# Antibody replacements against a Clostridium HNH endonuclease

A tryptophan sits in a loop of this HNH endonuclease from Clostridium, a broad aromatic side chain in a site made up mostly of charged residues. The binder facing it is an antibody Fv, the paired variable domains of a heavy chain and a light chain.

Target sequence: MEQCKVCGKNLDIKVHDIIKRNQCSVMSQAPINKVCLCSKHSRYALDVRSKLYLQKKLFKLFSKKYYHKDEIEQLLRIDREDVDNLVRNLNWKKEGYENMEIIKTCMGGILYAK

Starting design: VH: DVQLQESGPSLVKPSQTLSLTCSVTGDSITSGSWSWIRKFPGNRLEYMGFVKSSGNTYYNPSLKSRISITRDTSKNQYYLDLNSVTTEDTATYYCANLSRGYWGQGTLVTVSA VL: DIVLTQSPATLSVTPGNSVSLSCRASQSIRTSLHWYQQKSHESPRLLIKYANKLVSGIPSRFSGSGSGTDFTLSINSVETEDFGMYFCQQDNSYPRTFGGGTKLEIK

Folding the sequences together gives this model.
Amino acid sequence: MEQCKVCGKNLDIKVHDIIKRNQCSVMSQAPINKVCLCSKHSRYALDVRSKLYLQKKLFKLFSKKYYHKDEIEQLLRIDREDVDNLVRNLNWKKEGYENMEIIKTCMGGILYAK
Amino acid sequence: DVQLQESGPSLVKPSQTLSLTCSVTGDSITSGSWSWIRKFPGNRLEYMGFVKSSGNTYYNPSLKSRISITRDTSKNQYYLDLNSVTTEDTATYYCANLSRGYWGQGTLVTVSA
Amino acid sequence: DIVLTQSPATLSVTPGNSVSLSCRASQSIRTSLHWYQQKSHESPRLLIKYANKLVSGIPSRFSGSGSGTDFTLSINSVETEDFGMYFCQQDNSYPRTFGGGTKLEIK
Repeated sequence: MEQCKVCGKNLDIKVHDIIKRNQCSVMSQAPINKVCLCSKHSRYALDVRSKLYLQKKLFKLFSKKYYHKDEIEQLLRIDREDVDNLVRNLNWKKEGYENMEIIKTCMGGILYAK
Repeated sequence: DVQLQESGPSLVKPSQTLSLTCSVTGDSITSGSWSWIRKFPGNRLEYMGFVKSSGNTYYNPSLKSRISITRDTSKNQYYLDLNSVTTEDTATYYCANLSRGYWGQGTLVTVSA
Repeated sequence: DIVLTQSPATLSVTPGNSVSLSCRASQSIRTSLHWYQQKSHESPRLLIKYANKLVSGIPSRFSGSGSGTDFTLSINSVETEDFGMYFCQQDNSYPRTFGGGTKLEIK
């Protein structure tokens, strides 16, 4: 039984996206972008605190400096087509795509400050 | 262990439809991209297309009006139909998941009158 | 379509010697270039991904280099089990395409 991220109760739980489709369409497919919330706390998904929570998880997930597309696919649990879309406009190096560029794109093009 | 196994006829007459099945064990076709690839006499490889986790497909433009890739998630199988074949479609056909490095054994299909 | 041109078409080598196989792309494919080995009557086997990442279980005598349009597969001290076909493959752009292959054969 899933629990509300805010209060921990397990009644009337719905899954919400932290980063919305219009901010980064790829993140609608990524499990790390999902949060379980009860009806009382559904507004948390719109709150900057949810963005900071996701951003912290992404920094932890992408702790290496560079990643190739197969690694991004595995870490985000998204299809290769979604990875191709995510990296389409990113600069690249022989080592792959830079972690900060990946995280920033996942967050909709900006990084959030506390 | 992940295994991919092609099955279907080894001989098809010109103008008919070539139909193949890929049976997948050890992984679910509901995630990732699942492809058909063929190798012609002379060792040229051609990427034919794929079906992805959503069920949507991509087809190589060289085949676009003739190719169909479908799946049955309850059987964990995906399929190739290639319409209106000619002798130029004689090849070894592989099912594959390239990003995960999985290939079937390959099955030779000969198109001959 | 991105054309991958492999050279040479055939490479004859005495076991113990080292070789390099070339793959050139018709336009930049960044680092999205992968190398396969295919022996007679077998399915292709992935050796190198993303130009230079050795796949787990593949001998360290295999290595890859390059980016952009020019890529190289190197085999240091060829062994008898290494003879067969070698293909490069790109997945930077659709359709995904393969090179024409290099046949590595005993001299």

Numbering is sequential along each chain, not by an antibody scheme. The tryptophan is target Trp92, and the site also takes in helical residues such as Lys69, Asp70, Arg80 and Glu81. Every structure here is predicted, and every verdict on binding is computed from those structures rather than measured. Each candidate is made from, and compared with, the best design so far, called the template.

Candidate 1. Light-chain Y94Q, in CDR-L3, is predicted to impair binding severely. In the template, the tyrosine hydrogen-bonds to target Asp84. Glutamine can form hydrogen bonds too, but it is shorter and more flexible, and the model finds no reliable placement for this antibody. The ring's reach or rigidity may be what is missing. The starting design remains the template.

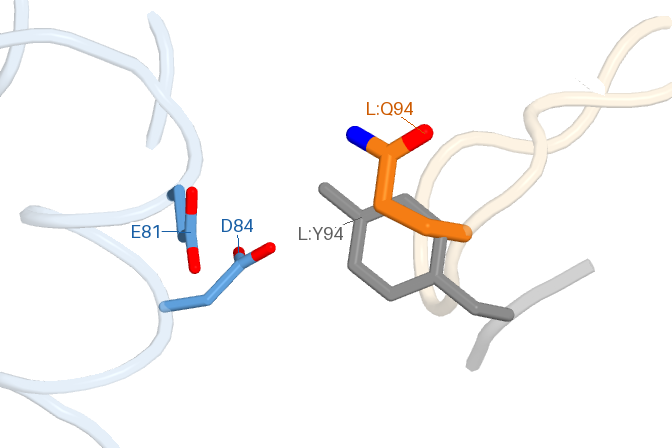
Light-chain Y94Q, with the old side chain in gray, the new one in orange, and target Glu81 and Asp84 in blue. These views use one predicted model apiece and draw its polar contacts as dashes; the description keeps to bonds found in a majority of the models.

Candidate 2. Light-chain R30K and S93G together score far below the template. Arg30, in CDR-L1, lies against target Trp92 and hydrogen-bonds to Tyr97 and the Arg88 backbone, while light-chain Ser93 has no stable contact. The new complex is too uncertain to read. Lysine lacks arginine's flat, branched tip, and glycine may loosen CDR-L3, so either could be responsible. Neither is kept.

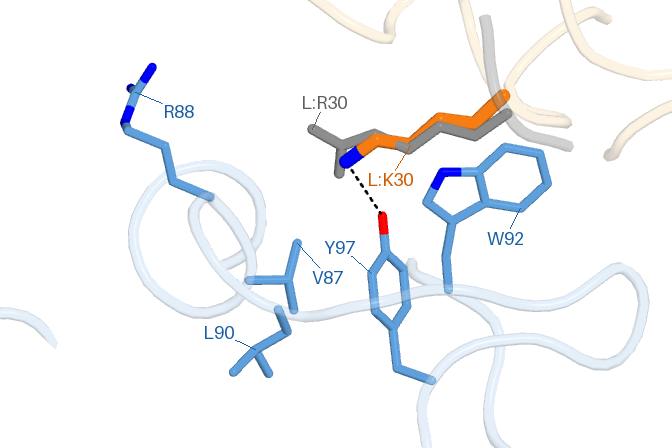
Light-chain R30K with target Val87, Arg88, Leu90, Trp92 and Tyr97.

Candidate 3. With heavy-chain S99K, computed binding goes down sharply. This CDR-H3 serine only grazes target Glu73 and Arg80. A lysine could in principle pair with the glutamate, but no dependable binding arrangement emerges. Its length, or its positive charge near Arg80, may be the obstacle. Serine stays.

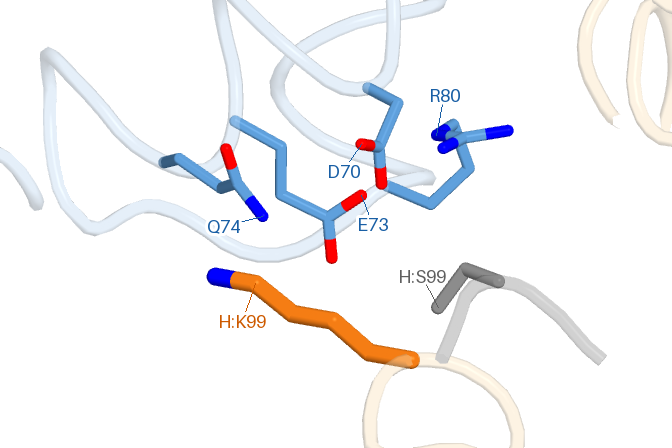
Heavy-chain S99K with target Asp70, Glu73, Gln74 and Arg80.

Candidate 4. Combining heavy-chain S54T with light-chain Y94A is expected to reduce affinity greatly. Ser54, in CDR-H2, merely brushes target Asp79, whereas alanine removes the group that bonds to target Asp84. The model cannot place the antibody with confidence. Candidate 1 makes the lost tyrosine the likelier cause, although the threonine's effect is unknown. Both are dropped.

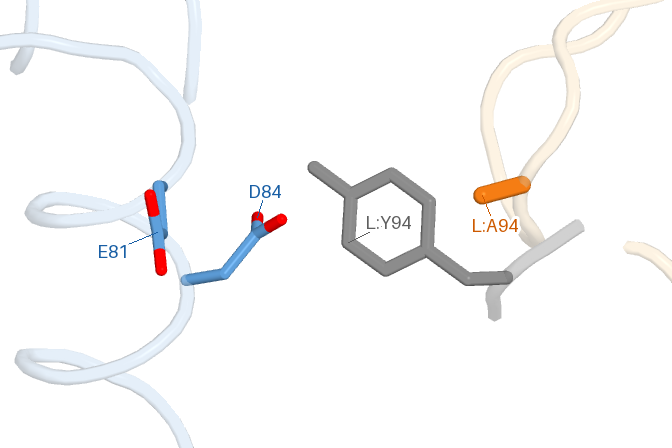
Light-chain Y94A with target Glu81 and Asp84.

Candidate 5. Heavy-chain S53L makes the antibody much less likely to bind, by the model. The CDR-H2 serine hydrogen-bonds to target Asp79, which a leucine side chain cannot do. The new contacts are uncertain, but a bulky hydrocarbon beside a carboxylate is a plausible mismatch. The template is unchanged.

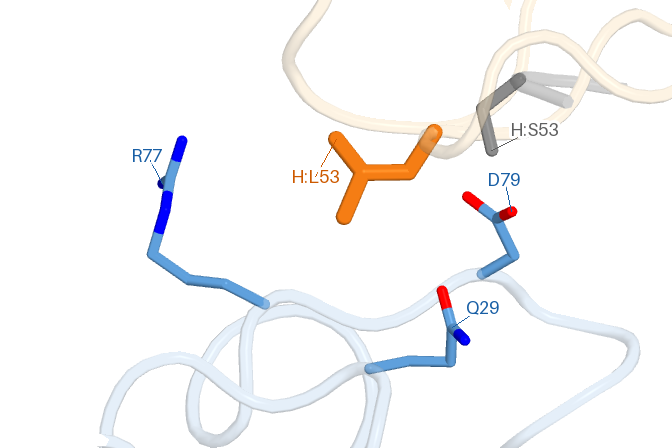
Heavy-chain S53L with target Gln29, Arg77 and Asp79.

Candidate 6. Light-chain S32D scores far above the template. The CDR-L1 serine hardly reaches target Lys69, while aspartate rests against that lysine and forms a salt bridge with it. Giving the positive charge a direct partner probably explains the gain, which comes even though light-chain Lys49 loses its packing against target Asp70. This candidate becomes the template.

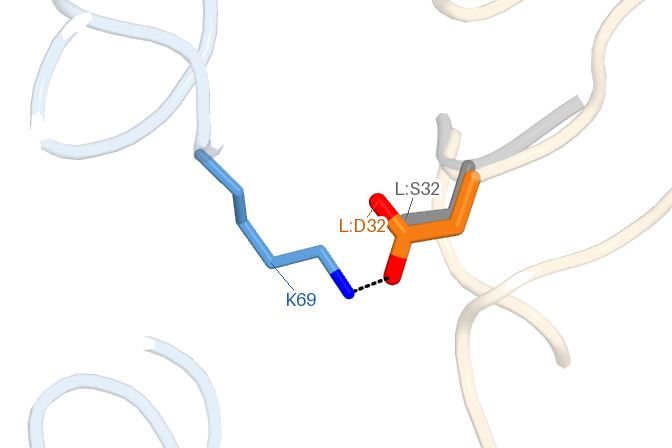
Light-chain S32D with target Lys69.

Candidate 7. Heavy-chain S99F is predicted to impair binding. Phenylalanine presses against target Asp70, Glu73 and Arg80, making much more contact than serine does. However, the ring may shield these charges from water without offering hydrogen bonds in return. Together with the lysine result, this suggests that the position suits a small polar residue, and serine is retained.

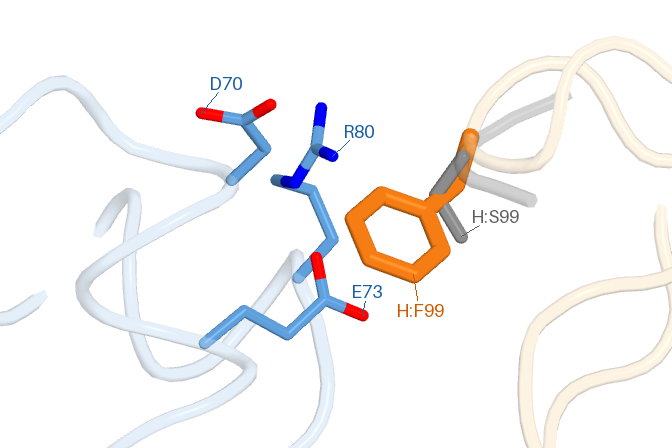
Heavy-chain S99F with target Asp70, Glu73 and Arg80.

Candidate 8. After light-chain R96F, computed binding goes down steeply. The CDR-L3 arginine sits near target Arg80, an apparent repulsion, yet phenylalanine finds no lasting contact in its place. Light-chain Asp91 now leans on Arg80 but loses the template's salt bridge to target Lys69. At target Asp79, a salt bridge from heavy-chain Lys52 appears and the hydrogen bond from heavy-chain Ser53 disappears. Arg96 may therefore help organize the surrounding polar network, and it stays.

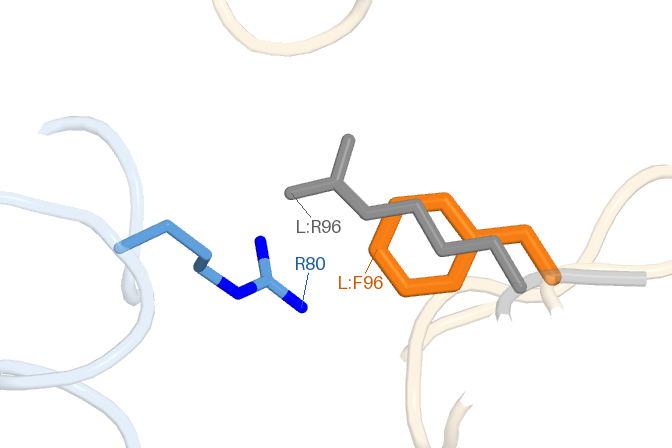
Light-chain R96F with target Arg80.

Candidate 9. Light-chain D91G scores about level with the template. Glycine gives up this CDR-L3 residue's salt bridges to target Lys69 and Arg80 but preserves its backbone hydrogen bond to Lys69. The bridges seem to add little overall, perhaps because pairing charges also means stripping water from them. The template keeps aspartate.

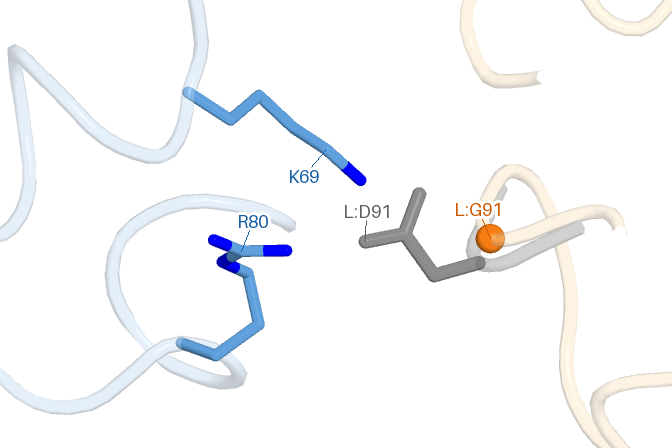
Light-chain D91G with target Lys69 and Arg80.

Candidate 10. Heavy-chain S53D with light-chain D91W is expected to reduce affinity. The antibody shifts: heavy-chain position 53 leaves target Asp79 for Arg21 and Gln29, and the new tryptophan lies against target Arg80 and Glu81 without the aspartate's polar bonds. The heavy chain gains contacts with target Arg80, Glu81 and Asp82, but light-chain Thr31 comes away from target Trp92 and Lys94. The loss cannot be assigned to either replacement alone, and neither is carried forward.

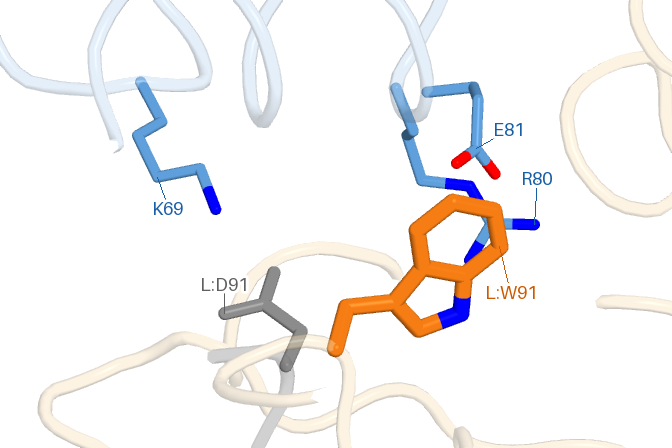
Light-chain D91W with target Lys69, Arg80 and Glu81.

Candidate 11. Heavy-chain K52R with light-chain N92L is predicted to improve binding. In CDR-H2, arginine keeps the lysine's packing against target Asp79 and trades a salt bridge with Glu81 for bridges with Asp79 and Asp82. The backbone of heavy-chain Gly32 now also bonds to Asp79, and heavy-chain Ser99 engages target Glu73 and Arg80, while light-chain Asp91 loses its bridge to target Lys69. The leucine, like the asparagine before it, only skims the target. The contacts point toward the arginine, but its effect is not isolated. Both replacements enter the template.

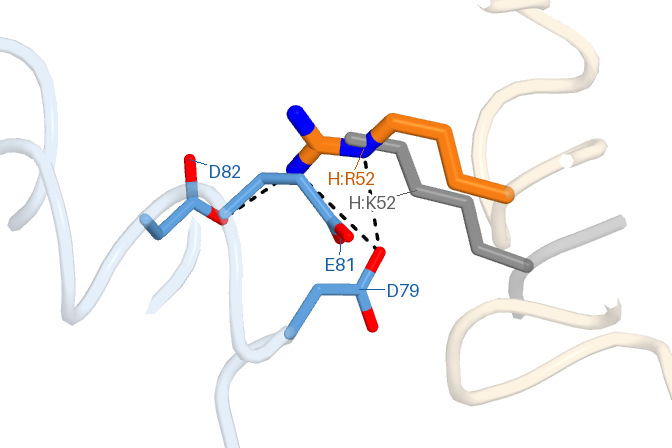
Heavy-chain K52R with target Asp79, Glu81 and Asp82.

Candidate 12. Light-chain D91E leaves computed binding essentially unchanged. Glutamate retains the backbone bond to target Lys69 and the salt bridge to Arg80, and adds packing against that arginine. Light-chain Arg96 is no longer close to Arg80, but heavy-chain Ser99 loses its hydrogen bond to target Glu73. These effects may cancel, and the template stands.

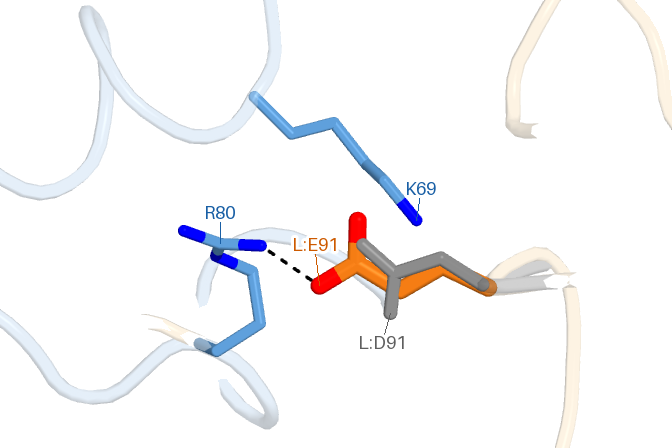
Light-chain D91E with target Lys69 and Arg80.

Candidate 13. Light-chain D32T is expected to reduce affinity substantially. The salt bridge to target Lys69 vanishes and the antibody docks differently, leaving threonine in faint contact with target Asp70 and Arg80. Since serine and threonine both fare much worse than aspartate, the negative charge appears to be what counts here. Aspartate is kept.

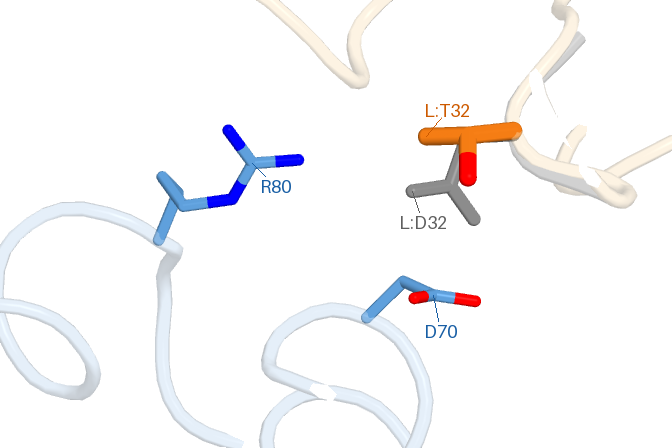
Light-chain D32T with target Asp70 and Arg80, the old binder superimposed on the new pose.

Candidate 14. With light-chain T31Y, the antibody is about as likely to bind as before, by the model. The CDR-L1 threonine already rests on target Trp92 and Lys94, and tyrosine extends that contact to Lys93. Light-chain Asn52 picks up target Lys94, while light-chain Ser67 loses Trp92. The larger ring seems mainly to redistribute the packing, and it is not adopted.

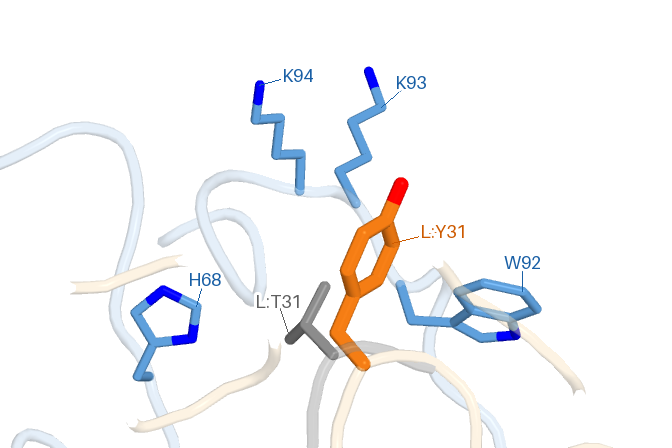
Light-chain T31Y with target His68, Trp92, Lys93 and Lys94.

Candidate 15. Heavy-chain R52Y plus light-chain Y94R scores far below the template. The new heavy-chain tyrosine touches target Asp79 and hydrogen-bonds to Glu81, but the salt bridges to Asp79 and Asp82 are gone. Light-chain Tyr94, which in this template lies against Glu81 and hydrogen-bonds to it, gives way to an arginine that forms a salt bridge there. Heavy-chain Ser33 and Phe50 lose their Glu81 contacts, and heavy-chain Ser99 its bond to target Glu73. Either replacement could be disrupting this network, and both are discarded.

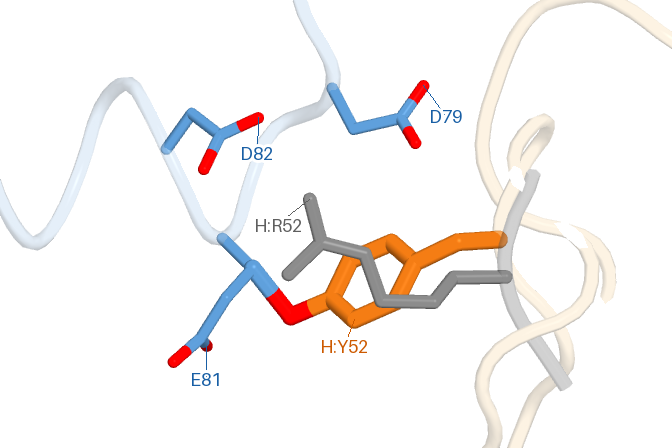
Heavy-chain R52Y with target Asp79, Glu81 and Asp82.

Candidate 16. Light-chain R30Y is predicted to impair binding greatly. Tyrosine still lies on target Trp92, but it loses the arginine's hydrogen bonds to target Tyr97 and the backbone of Val87 and Arg88. Light-chain Thr31 and Ser67 also slip off Trp92. Aromatic contact alone seems insufficient, and the arginine, which stays, may hold its neighbors in position through those bonds.

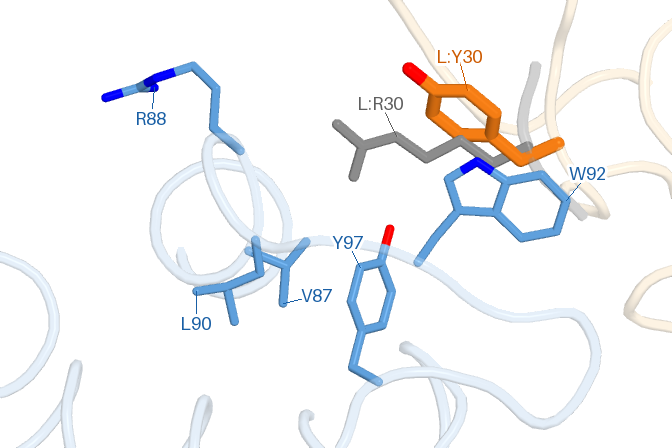
Light-chain R30Y with target Val87, Arg88, Leu90, Trp92 and Tyr97.

Candidate 17. Light-chain S28G has no clear effect on predicted affinity. The CDR-L1 serine makes only glancing contact with target Trp92, and glycine makes none that persists. There appears to be little to lose at this edge of the interface, and the template is left as it is.

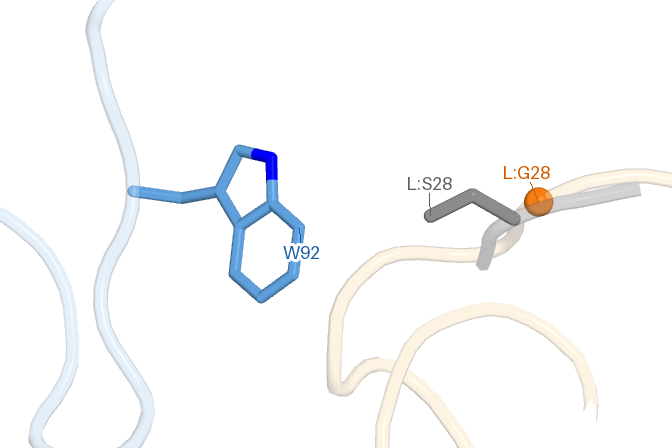
Light-chain S28G with target Trp92.

Candidate 18. With heavy-chain G101Y, computed binding goes up. Glycine has no consistent contact from this CDR-H3 position, whereas tyrosine reaches target Asp70, lying against it and forming a hydrogen bond. Heavy-chain Ser99 also gains a backbone hydrogen bond to target Arg80. Tyrosine probably suits this charged surface because it brings a polar group along with its ring. The replacement is kept.

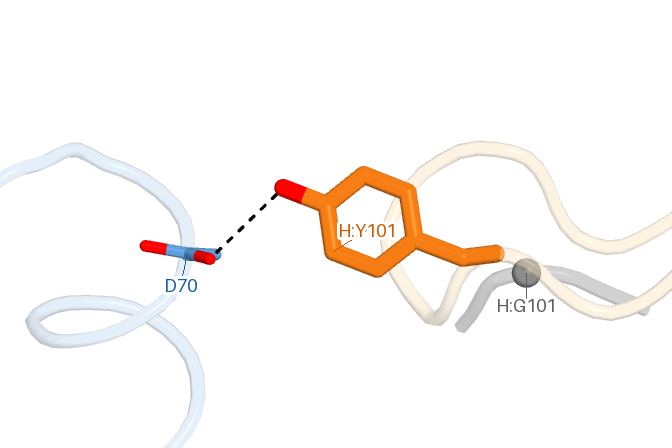
Heavy-chain G101Y with target Asp70.

The best design overall is candidate 18, which carries light-chain S32D and N92L with heavy-chain K52R and G101Y. It scores far above the starting design, and its interface is predicted with confidence.

Final design: VH: DVQLQESGPSLVKPSQTLSLTCSVTGDSITSGSWSWIRKFPGNRLEYMGFVRSSGNTYYNPSLKSRISITRDTSKNQYYLDLNSVTTEDTATYYCANLSRYYWGQGTLVTVSA VL: DIVLTQSPATLSVTPGNSVSLSCRASQSIRTDLHWYQQKSHESPRLLIKYANKLVSGIPSRFSGSGSGTDFTLSINSVETEDFGMYFCQQDLSYPRTFGGGTKLEIK

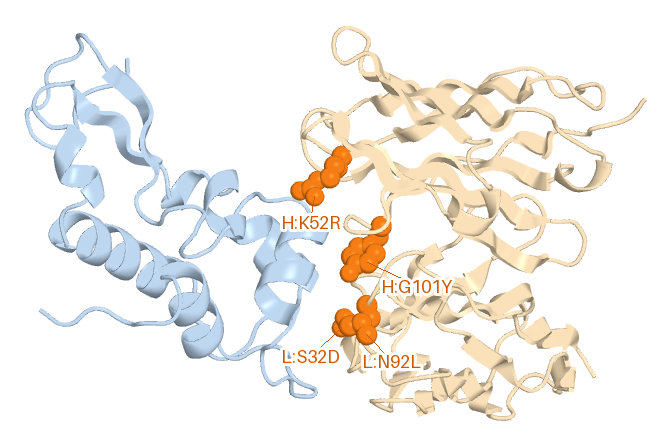
The final complex, with the target in pale blue, the antibody in pale orange, and side chains that differ from the start as orange spheres.

Against this target, the predictions favor well-placed charges and hydrogen bonds. On the light chain, that means aspartate at position 32 for target Lys69, and arginine at position 30 to cover target Trp92 while bonding to Tyr97 and the nearby backbone. They also favor keeping light-chain Tyr94 against target Glu81, and light-chain Arg96, which ends up paired with target Asp84 despite the positive charges nearby. Light-chain Tyr50 contacts target His68, Lys69, Asp70 and Arg80, although no candidate tests it.

On the heavy chain, the favored arrangement has arginine at position 52 facing target Asp79 and Asp82, a gain seen only alongside light-chain N92L. Small polar residues suit positions 53 and 99, where serines bond to target Asp79 and Glu73 respectively, and tyrosine at position 101 supplies a partner for target Asp70.

Light-chain positions 28, 31 and 91 tolerate some variation without a predicted benefit. What the predictions disfavor is putting hydrophobic bulk against the target's charged residues, enlarging heavy-chain Ser99, or giving up the polar bonds of light-chain Arg30 and Asp32.